User: A tryptophan sits in a strand of this site, with leucines and acidic residues nearby. The target is a GreA/GreB family elongation factor from Chthoniobacter.

Target sequence: MSKAFTRESDDSGEEAALSRASTLPSGARNRMTVDGAERLQKELAVLADQKAQLEETGEGEISRDELRRVTSRMQALSQRLADAEVIAISESRGDEVRFGMFVTIRDAGGVEDEYRIVGVDEVDLEAGWISWLSPLAQAIVGRKIGDVVQFQAPAGEKKLHIVAVRPPS

Starting minibinder: MRRRRRRRDDDDELMEEFRRFIRDRFLPPGFEPDDPDVLDLFSPRERRAAWRRFLRRQRARRRR

The predicted pose of the binder on its target:
């Protein structure tokens, strides 16, 4: 993966994600998918290895700066996991839109889009992963394949058809 | 070159629709529909990806 621990100097996505984390309403649970939690846990394991290696072989200012960055990142990820309510998908063949599911919706114009309902820390505009707290997600959670959902969209889309629901692979 | 006033507010309306598209899908409630800061919560790369998704929907709805 081109997955370093950060995208180094091109951290616009990481900084934006941190800002979005601050959008969690007071008192709202910080939901996270199982695969999201697993990704964070894997990242923590990688960082732990890096930290151990830096502590054993690294001496001097450069290694101390890197150790501090790794430690700070580990603390941030650990806090996200500690705050997270990890939600597992209990049904492999469910037809109901639930947290963590991929859902295909069709609007009145016949346009179909696939979205995935995720936690605020997992929103991904490129992949179409939407916040469980978003107006769209709130309108479709609990609905089933075949349902028609009324959605107040400024772009004039008021009826959404739930076409398909599938769990993550 | 003669003085030109923008005759169409289509670009402004399209951008407002785009901000609402973003808000409705990717942010919790509590953001104003046309809040200019909505896009600042996303990187330029993220905004371009969302824009392509948004335009695809707009084209499919308007093809005649």
């Amino acid at each position: 993966m081109s997955k370093a621990f950060t995208r180094e100097s091109d951290d616009s996505g990481e900084e934006a994600a941190l800002s979005r984390a601050s959008t969690l309403p007071s008192g709202a649970r910080n939901r996270m998918t199982v695969d999201g939690a697993e990704r964070l846990q894997k990242e923590l394991a990688v960082l732990a290895d890096q930290k151990a290696q830096l502590e054993e072989t690294g001496e001097g200012e450069i290694s101390r700066d890197e150790l501090r960055r790794v430690t700070s990142r580990m603390q941030a990820l650990s806090q996200r996991l500690a705050d997270a309510e990890v939600i597992a998908i209990s049904e492999s063949r469910g037809d109901e839109v639930r947290f963590g599911m991929f859902v295909t919706i069709r609007d009145a114009g016949g346009v179909e889009d696939e979205y995935r309902i995720v936690g605020v820390d997992e929103v991904d505009l490129e992949a179409g992963w939407i916040s469980w707290l978003s107006p769209l997600a709130q309108a479709i959670v609990g609905r089933k394949i075949g349902d028609v959902v009324q959605f107040q969209a400024p772009a004039g889309e008021k009826k959404l058809h739930i076409v398909a629901v599938r769990p993550p692979s | 070159m003669r003085r030109r006033r923008r005759r169409r507010d289509d670009d402004d309306e399209l951008m407002e629709e785009f901000r609402r598209f973003i808000r409705d899908r990717f942010l919790p409630p509590g953001f104003e529909p046309d809040d200019p800061d909505v896009l600042d919560l996303f990187s330029p790369r993220e905004r371009r990806a969302a824009w392509r998704r948004f335009l695809r929907r707009q084209r499919a709805r308007r093809r005649r």

Advisor: The structures and binding effects that follow, however plausible, are computed rather than measured.

User: Binder D24 hydrogen-bonds through backbone to target S134 and L136 and touches F151. P29 rests on target L133, while Q58 has no lasting contact. Do D24L, P29A and Q58L weaken the predicted interaction?

Advisor: No, it tightens, and this becomes the working design. L24 keeps the bond to target L136 and nestles against P135, F151 and A153, a greasy patch that probably suits leucine. A29 touches target P135 and bonds to the L133 backbone, plausibly through the NH that proline lacks. L58 stays unengaged.

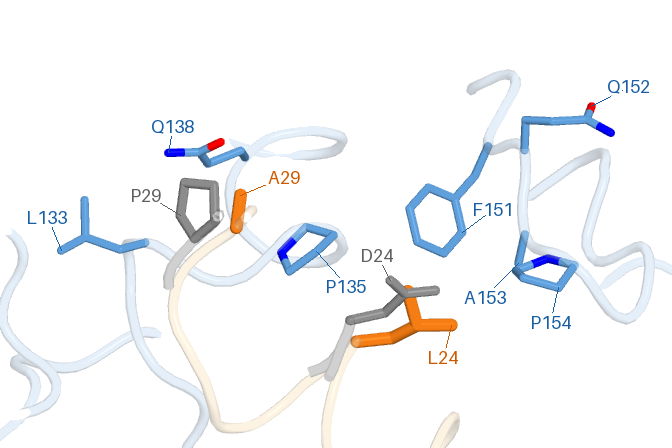
D24L and P29A near target L133, P135 and F151, with old side chains gray, new ones orange and target residues blue. These views use one predicted model apiece and draw its polar contacts as dashes; the text counts only contacts that most of the models share.

User: Binder F18 makes no regular contact, and E46 forms a salt bridge with target R20. True or false: with F18W and E46D, predicted binding falls below the working design's.

Advisor: True, far below. W18 remains unengaged, and the shorter D46 lies near target D124 and E126, suggesting repulsion. Binder R25 and A29 also lose backbone bonds.

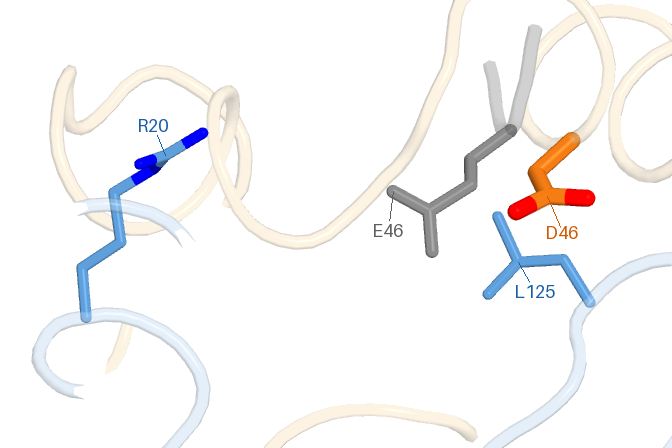
E46D with target R20 and L125.

User: Binder F42 touches target L125, A49 touches E126, and R57 pairs with D107, D113 and E157. Is the F42S, A49L, R57E variant predicted to be stronger or weaker?

Advisor: Much weaker, with no reliable binding mode. A glutamate facing three acids and the loss of an aromatic contact are both plausible causes.

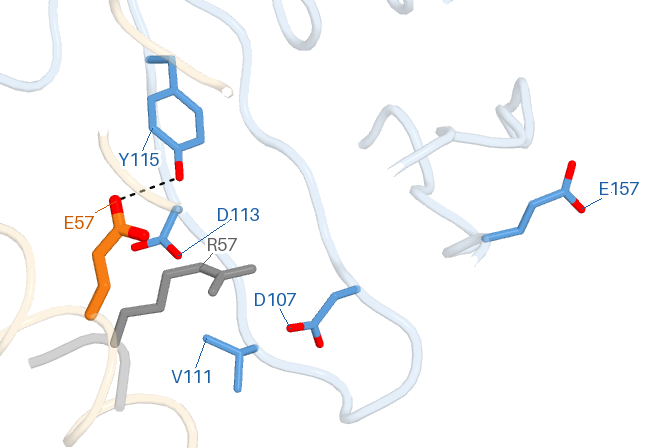
R57E with target D107, D113 and E157.

User: Binder F26 lies against target V123, L125, G128, W129 and I130. P44 has no lasting contact, and E46 pairs with target R20. Do F26W, P44N and E46F weaken predicted binding?

Advisor: Yes, severely, leaving no convincing pose. Tryptophan may overfill the pocket, and phenylalanine cannot form the salt bridge, but neither is tested alone.

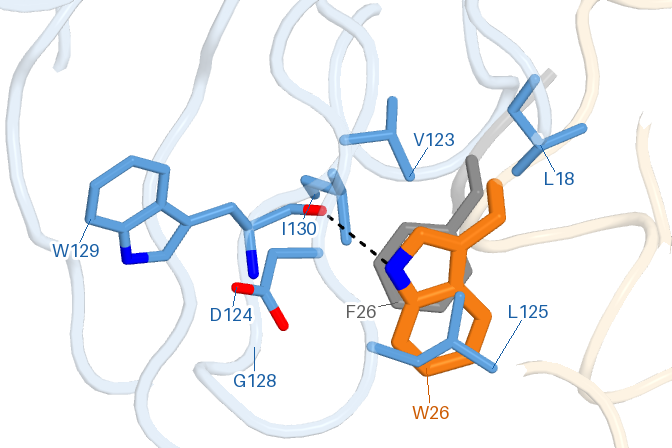
F26W with target V123, L125, W129 and I130.

User: Binder D11 and M15, in the first helix, make no regular contact. True or false: D11W and M15Q lower the expected affinity.

Advisor: False, it is about the same, probably because neither new residue engages the target either. The working design stays.

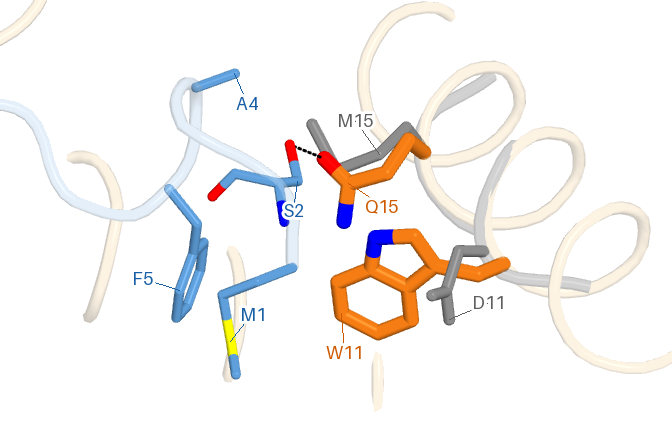
D11W and M15Q with target M1, S2, A4 and F5.

User: In the third helix, binder A50 touches target L125, and R57 bridges to D107, D113 and E157. Do A50G and R57L make a stronger or weaker predicted binder?

Advisor: Stronger, and both are carried forward. L57 leans on target D113, so those salt bridges seem dispensable. G50 only grazes target L125, which binder I22 now reaches, while binder L41 gains target S19 and R20. Glycine may allow a closer fit.

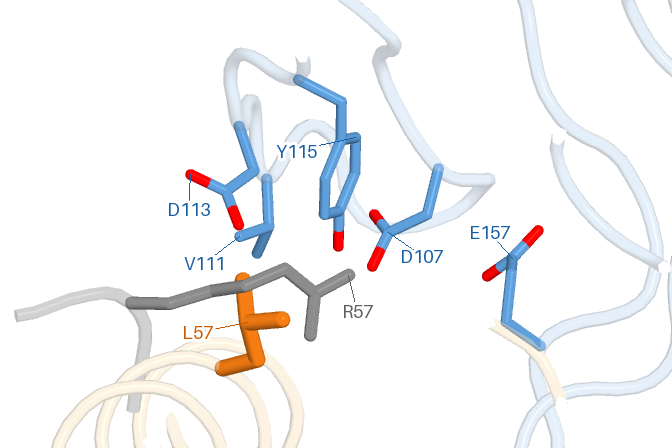
R57L with target D107, D113 and E157.

User: Binder A29 holds target L133 and P135, E46 pairs with R20, and R53 bonds to D113 and the L125 and E126 backbone. Do A29E, E46R and R53T weaken the modelled interaction?

Advisor: Yes, greatly, and the binder shifts. R46 pairs with target E15 instead, while E29 and T53 scarcely reach the target. Threonine probably lacks the length and charge for this acidic patch.

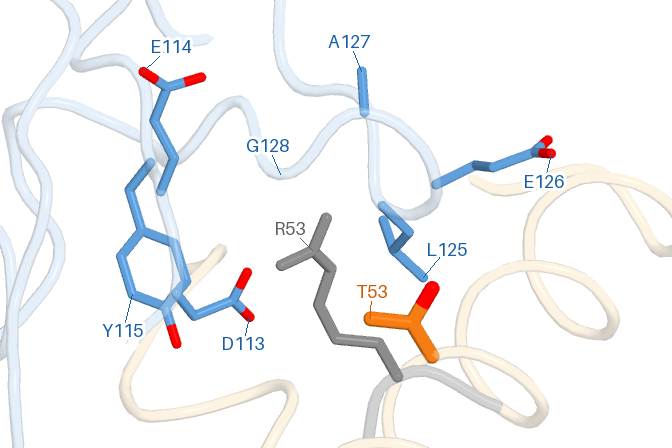
R53T with target D113, L125 and E126.

User: Binder R25 lies on target Y115 and L136, hydrogen-bonding to Y115 and, through backbone, to S131 and S134. A29 holds target L133 and P135, and G50 grazes L125. True or false: R25M, A29K and G50A reduce predicted binding.

Advisor: True, sharply. M25 keeps the packing but loses the bonds to target Y115 and S131, suggesting that bulk alone is insufficient. K29 loses target P135, and A50 touches L125 again.

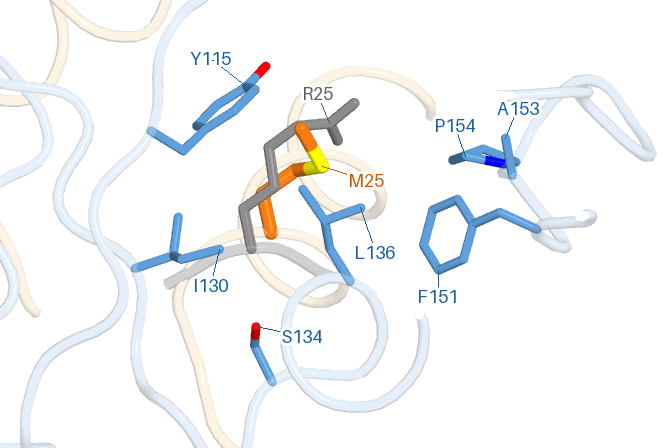
R25M with target Y115, S134 and L136.

User: Binder R25 has that same network, L41 contacts target S19, R20 and T23, and A49 touches E126. Is the R25G, L41N, A49H variant expected to be stronger or weaker?

Advisor: Far weaker, with no dependable pose. Losing the arginine side chain is a likely cause, though the other mutations may contribute.

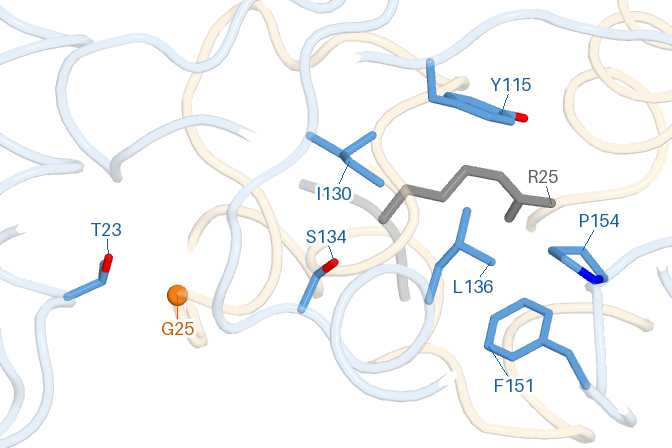
R25G overlaid with target Y115, I130 and L136.

User: Binder P28, in a loop, rests on target T23, P25 and L133, and R25 and L41 have the contacts just described. Do R25L, P28E and L41Q weaken predicted binding?

Advisor: Yes, drastically, and no credible pose emerges. Leucine cannot supply arginine's side-chain hydrogen bond, and glutamate may suit proline's largely nonpolar surroundings poorly.

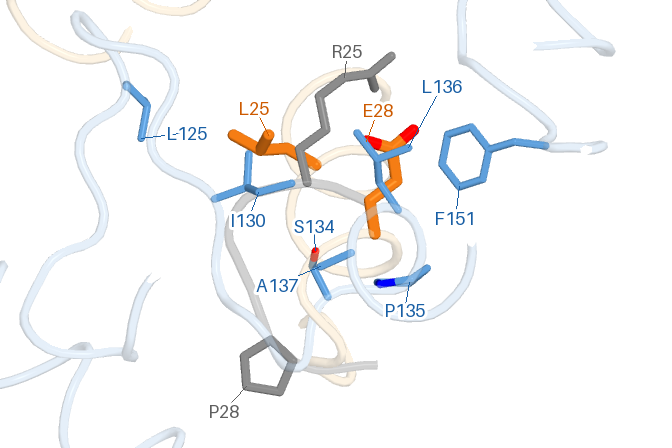
R25L and P28E overlaid with target I130, S134 and L136.

User: Binder F42 lies against target R20 and L125, and E46 pairs with that R20. True or false: with F42M and E46D, the design is predicted to bind less well.

Advisor: True, plainly so. M42 keeps only target L125, D46 loses the salt bridge, and binder L41 lets go of target S19 and R20. Holding that arginine may take both the ring and the longer acid.

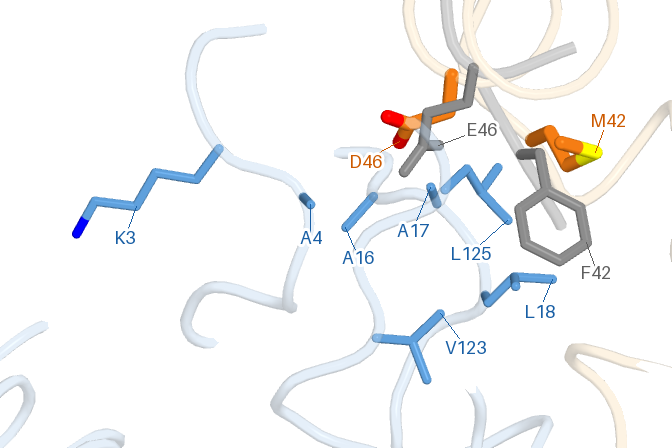
F42M and E46D with target L18, V123 and L125.

User: Binder E17 has no lasting contact, I22 touches target L125, and A49 touches E126. Is the E17R, I22H, A49L variant a stronger or weaker predicted binder?

Advisor: Much weaker, without a trustworthy pose. Polar histidine may fit badly against target L125, or leucine may crowd position 49.

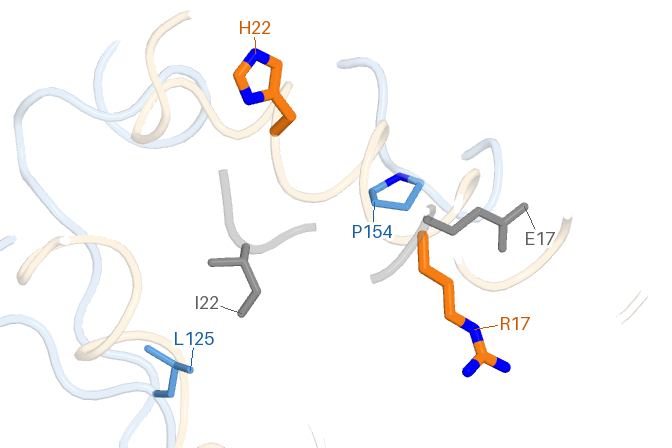
I22H and E17R overlaid with target L125 and P154.

User: Binder A29 holds target L133 and P135, F42 touches R20 and L125, and G50 grazes L125. Do A29S, F42L and G50V weaken the computed interaction?

Advisor: Yes, considerably, although S29 adds a hydrogen bond to target Q138. L42 trades target R20 for L18, and V50 meets L125. Binder I22, R25 and F26 each lose a contact, so valine may be wedging the surfaces apart.

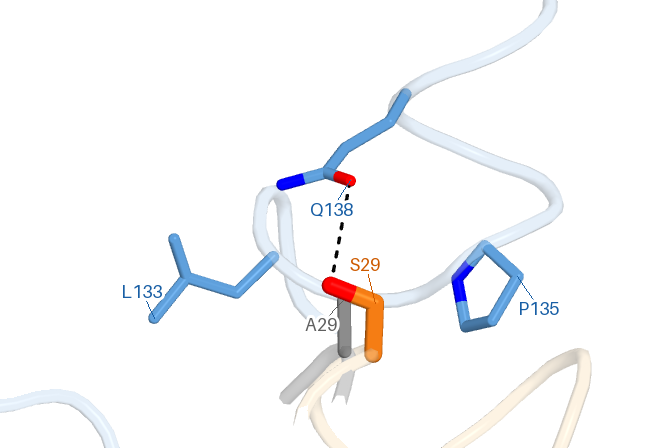
A29S with target L133, P135 and Q138.

User: Binder P28 rests on target T23, P25 and L133, and R45 pairs with E126. True or false: P28R and R45H lower predicted affinity.

Advisor: True, by a wide margin. The binder moves, leaving R28 skimming target V111, E112 and D113, and H45 against V120. Binder R25 and A29 lose backbone bonds, perhaps because proline was shaping their stretch of chain.

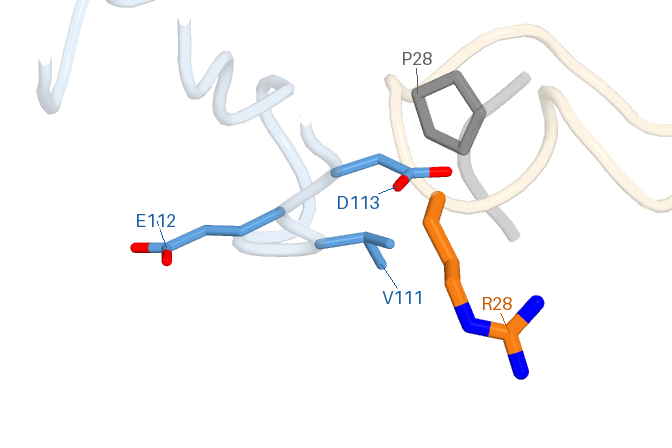
P28R overlaid with target V111, E112 and D113.

User: Binder G50 grazes target L125, and R61 pairs with D107. Is the G50M, R61I variant expected to be stronger or weaker?

Advisor: Far weaker, with no settled binding mode. Methionine may be too bulky there, and isoleucine gives up the salt bridge.

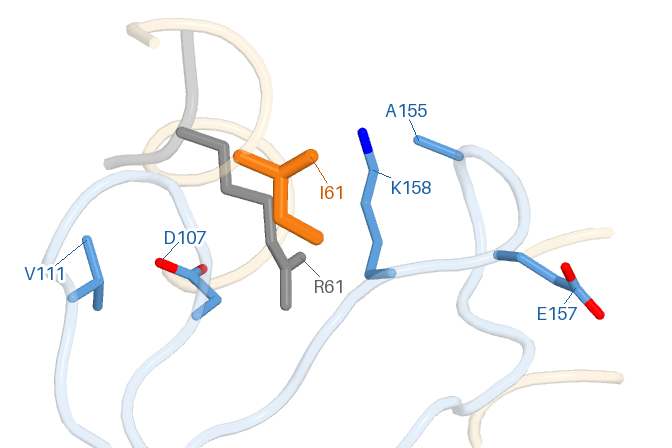
R61I with target D107 and V111.

User: Binder R20 touches target P154, L41 contacts target S19, R20 and T23, and binder R47 has no regular partner. Do R20Q, L41H and R47Q weaken predicted binding?

Advisor: No, it strengthens, and all three are kept. H41 adds a hydrogen bond to target S19 while retaining R20 and T23, so a polar ring may suit this helix face. Q20 still touches target P154, and Q47 stays free. Binder R64 also reaches target G110. No single mutation can be credited.

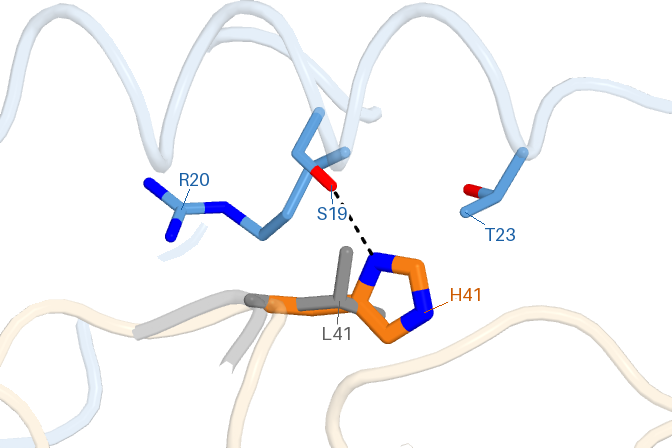
L41H with target S19, R20 and T23.

User: Which design comes out best, and what does this target want?

Advisor: That last variant, predicted to bind far better than the start, with a confidently modelled interface. It carries R20Q, D24L, P29A, L41H, R47Q, A50G, R57L and Q58L.

Final sequence: MRRRRRRRDDDDELMEEFRQFIRLRFLPAGFEPDDPDVLDHFSPREQRAGWRRFLRLLRARRRR

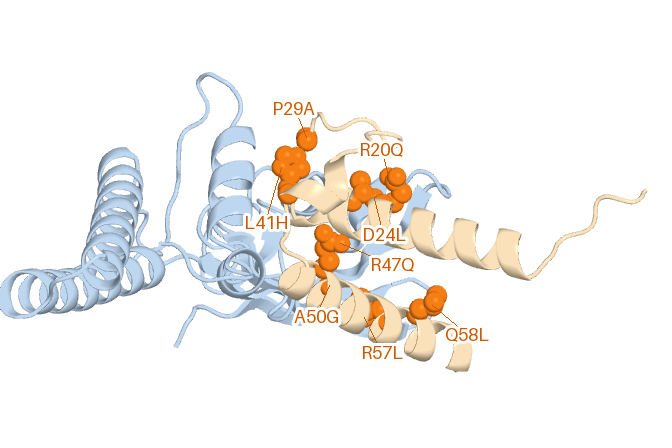
The final complex, with the target pale blue, the binder pale orange and side chains that differ from the start as orange spheres.

The predictions favor a core of binder L24 on target P135 and F151, R25 bonded to target Y115, and F26 against target W129 and I130, followed by proline at 28 and alanine at 29. Around target L125, they favor binder I22 and F42, with small residues at 49 and 50. Binder H41 and E46 suit target S19 and R20, while arginines at 53 and 61 meet target D113 and D107. Leucine serves at 57.

They disfavor replacing binder R25, shortening E46, adding bulk at 26, 49 or 50, and facing the acidic strands with another acid. Because the mutations come in groups, each preference remains an inference.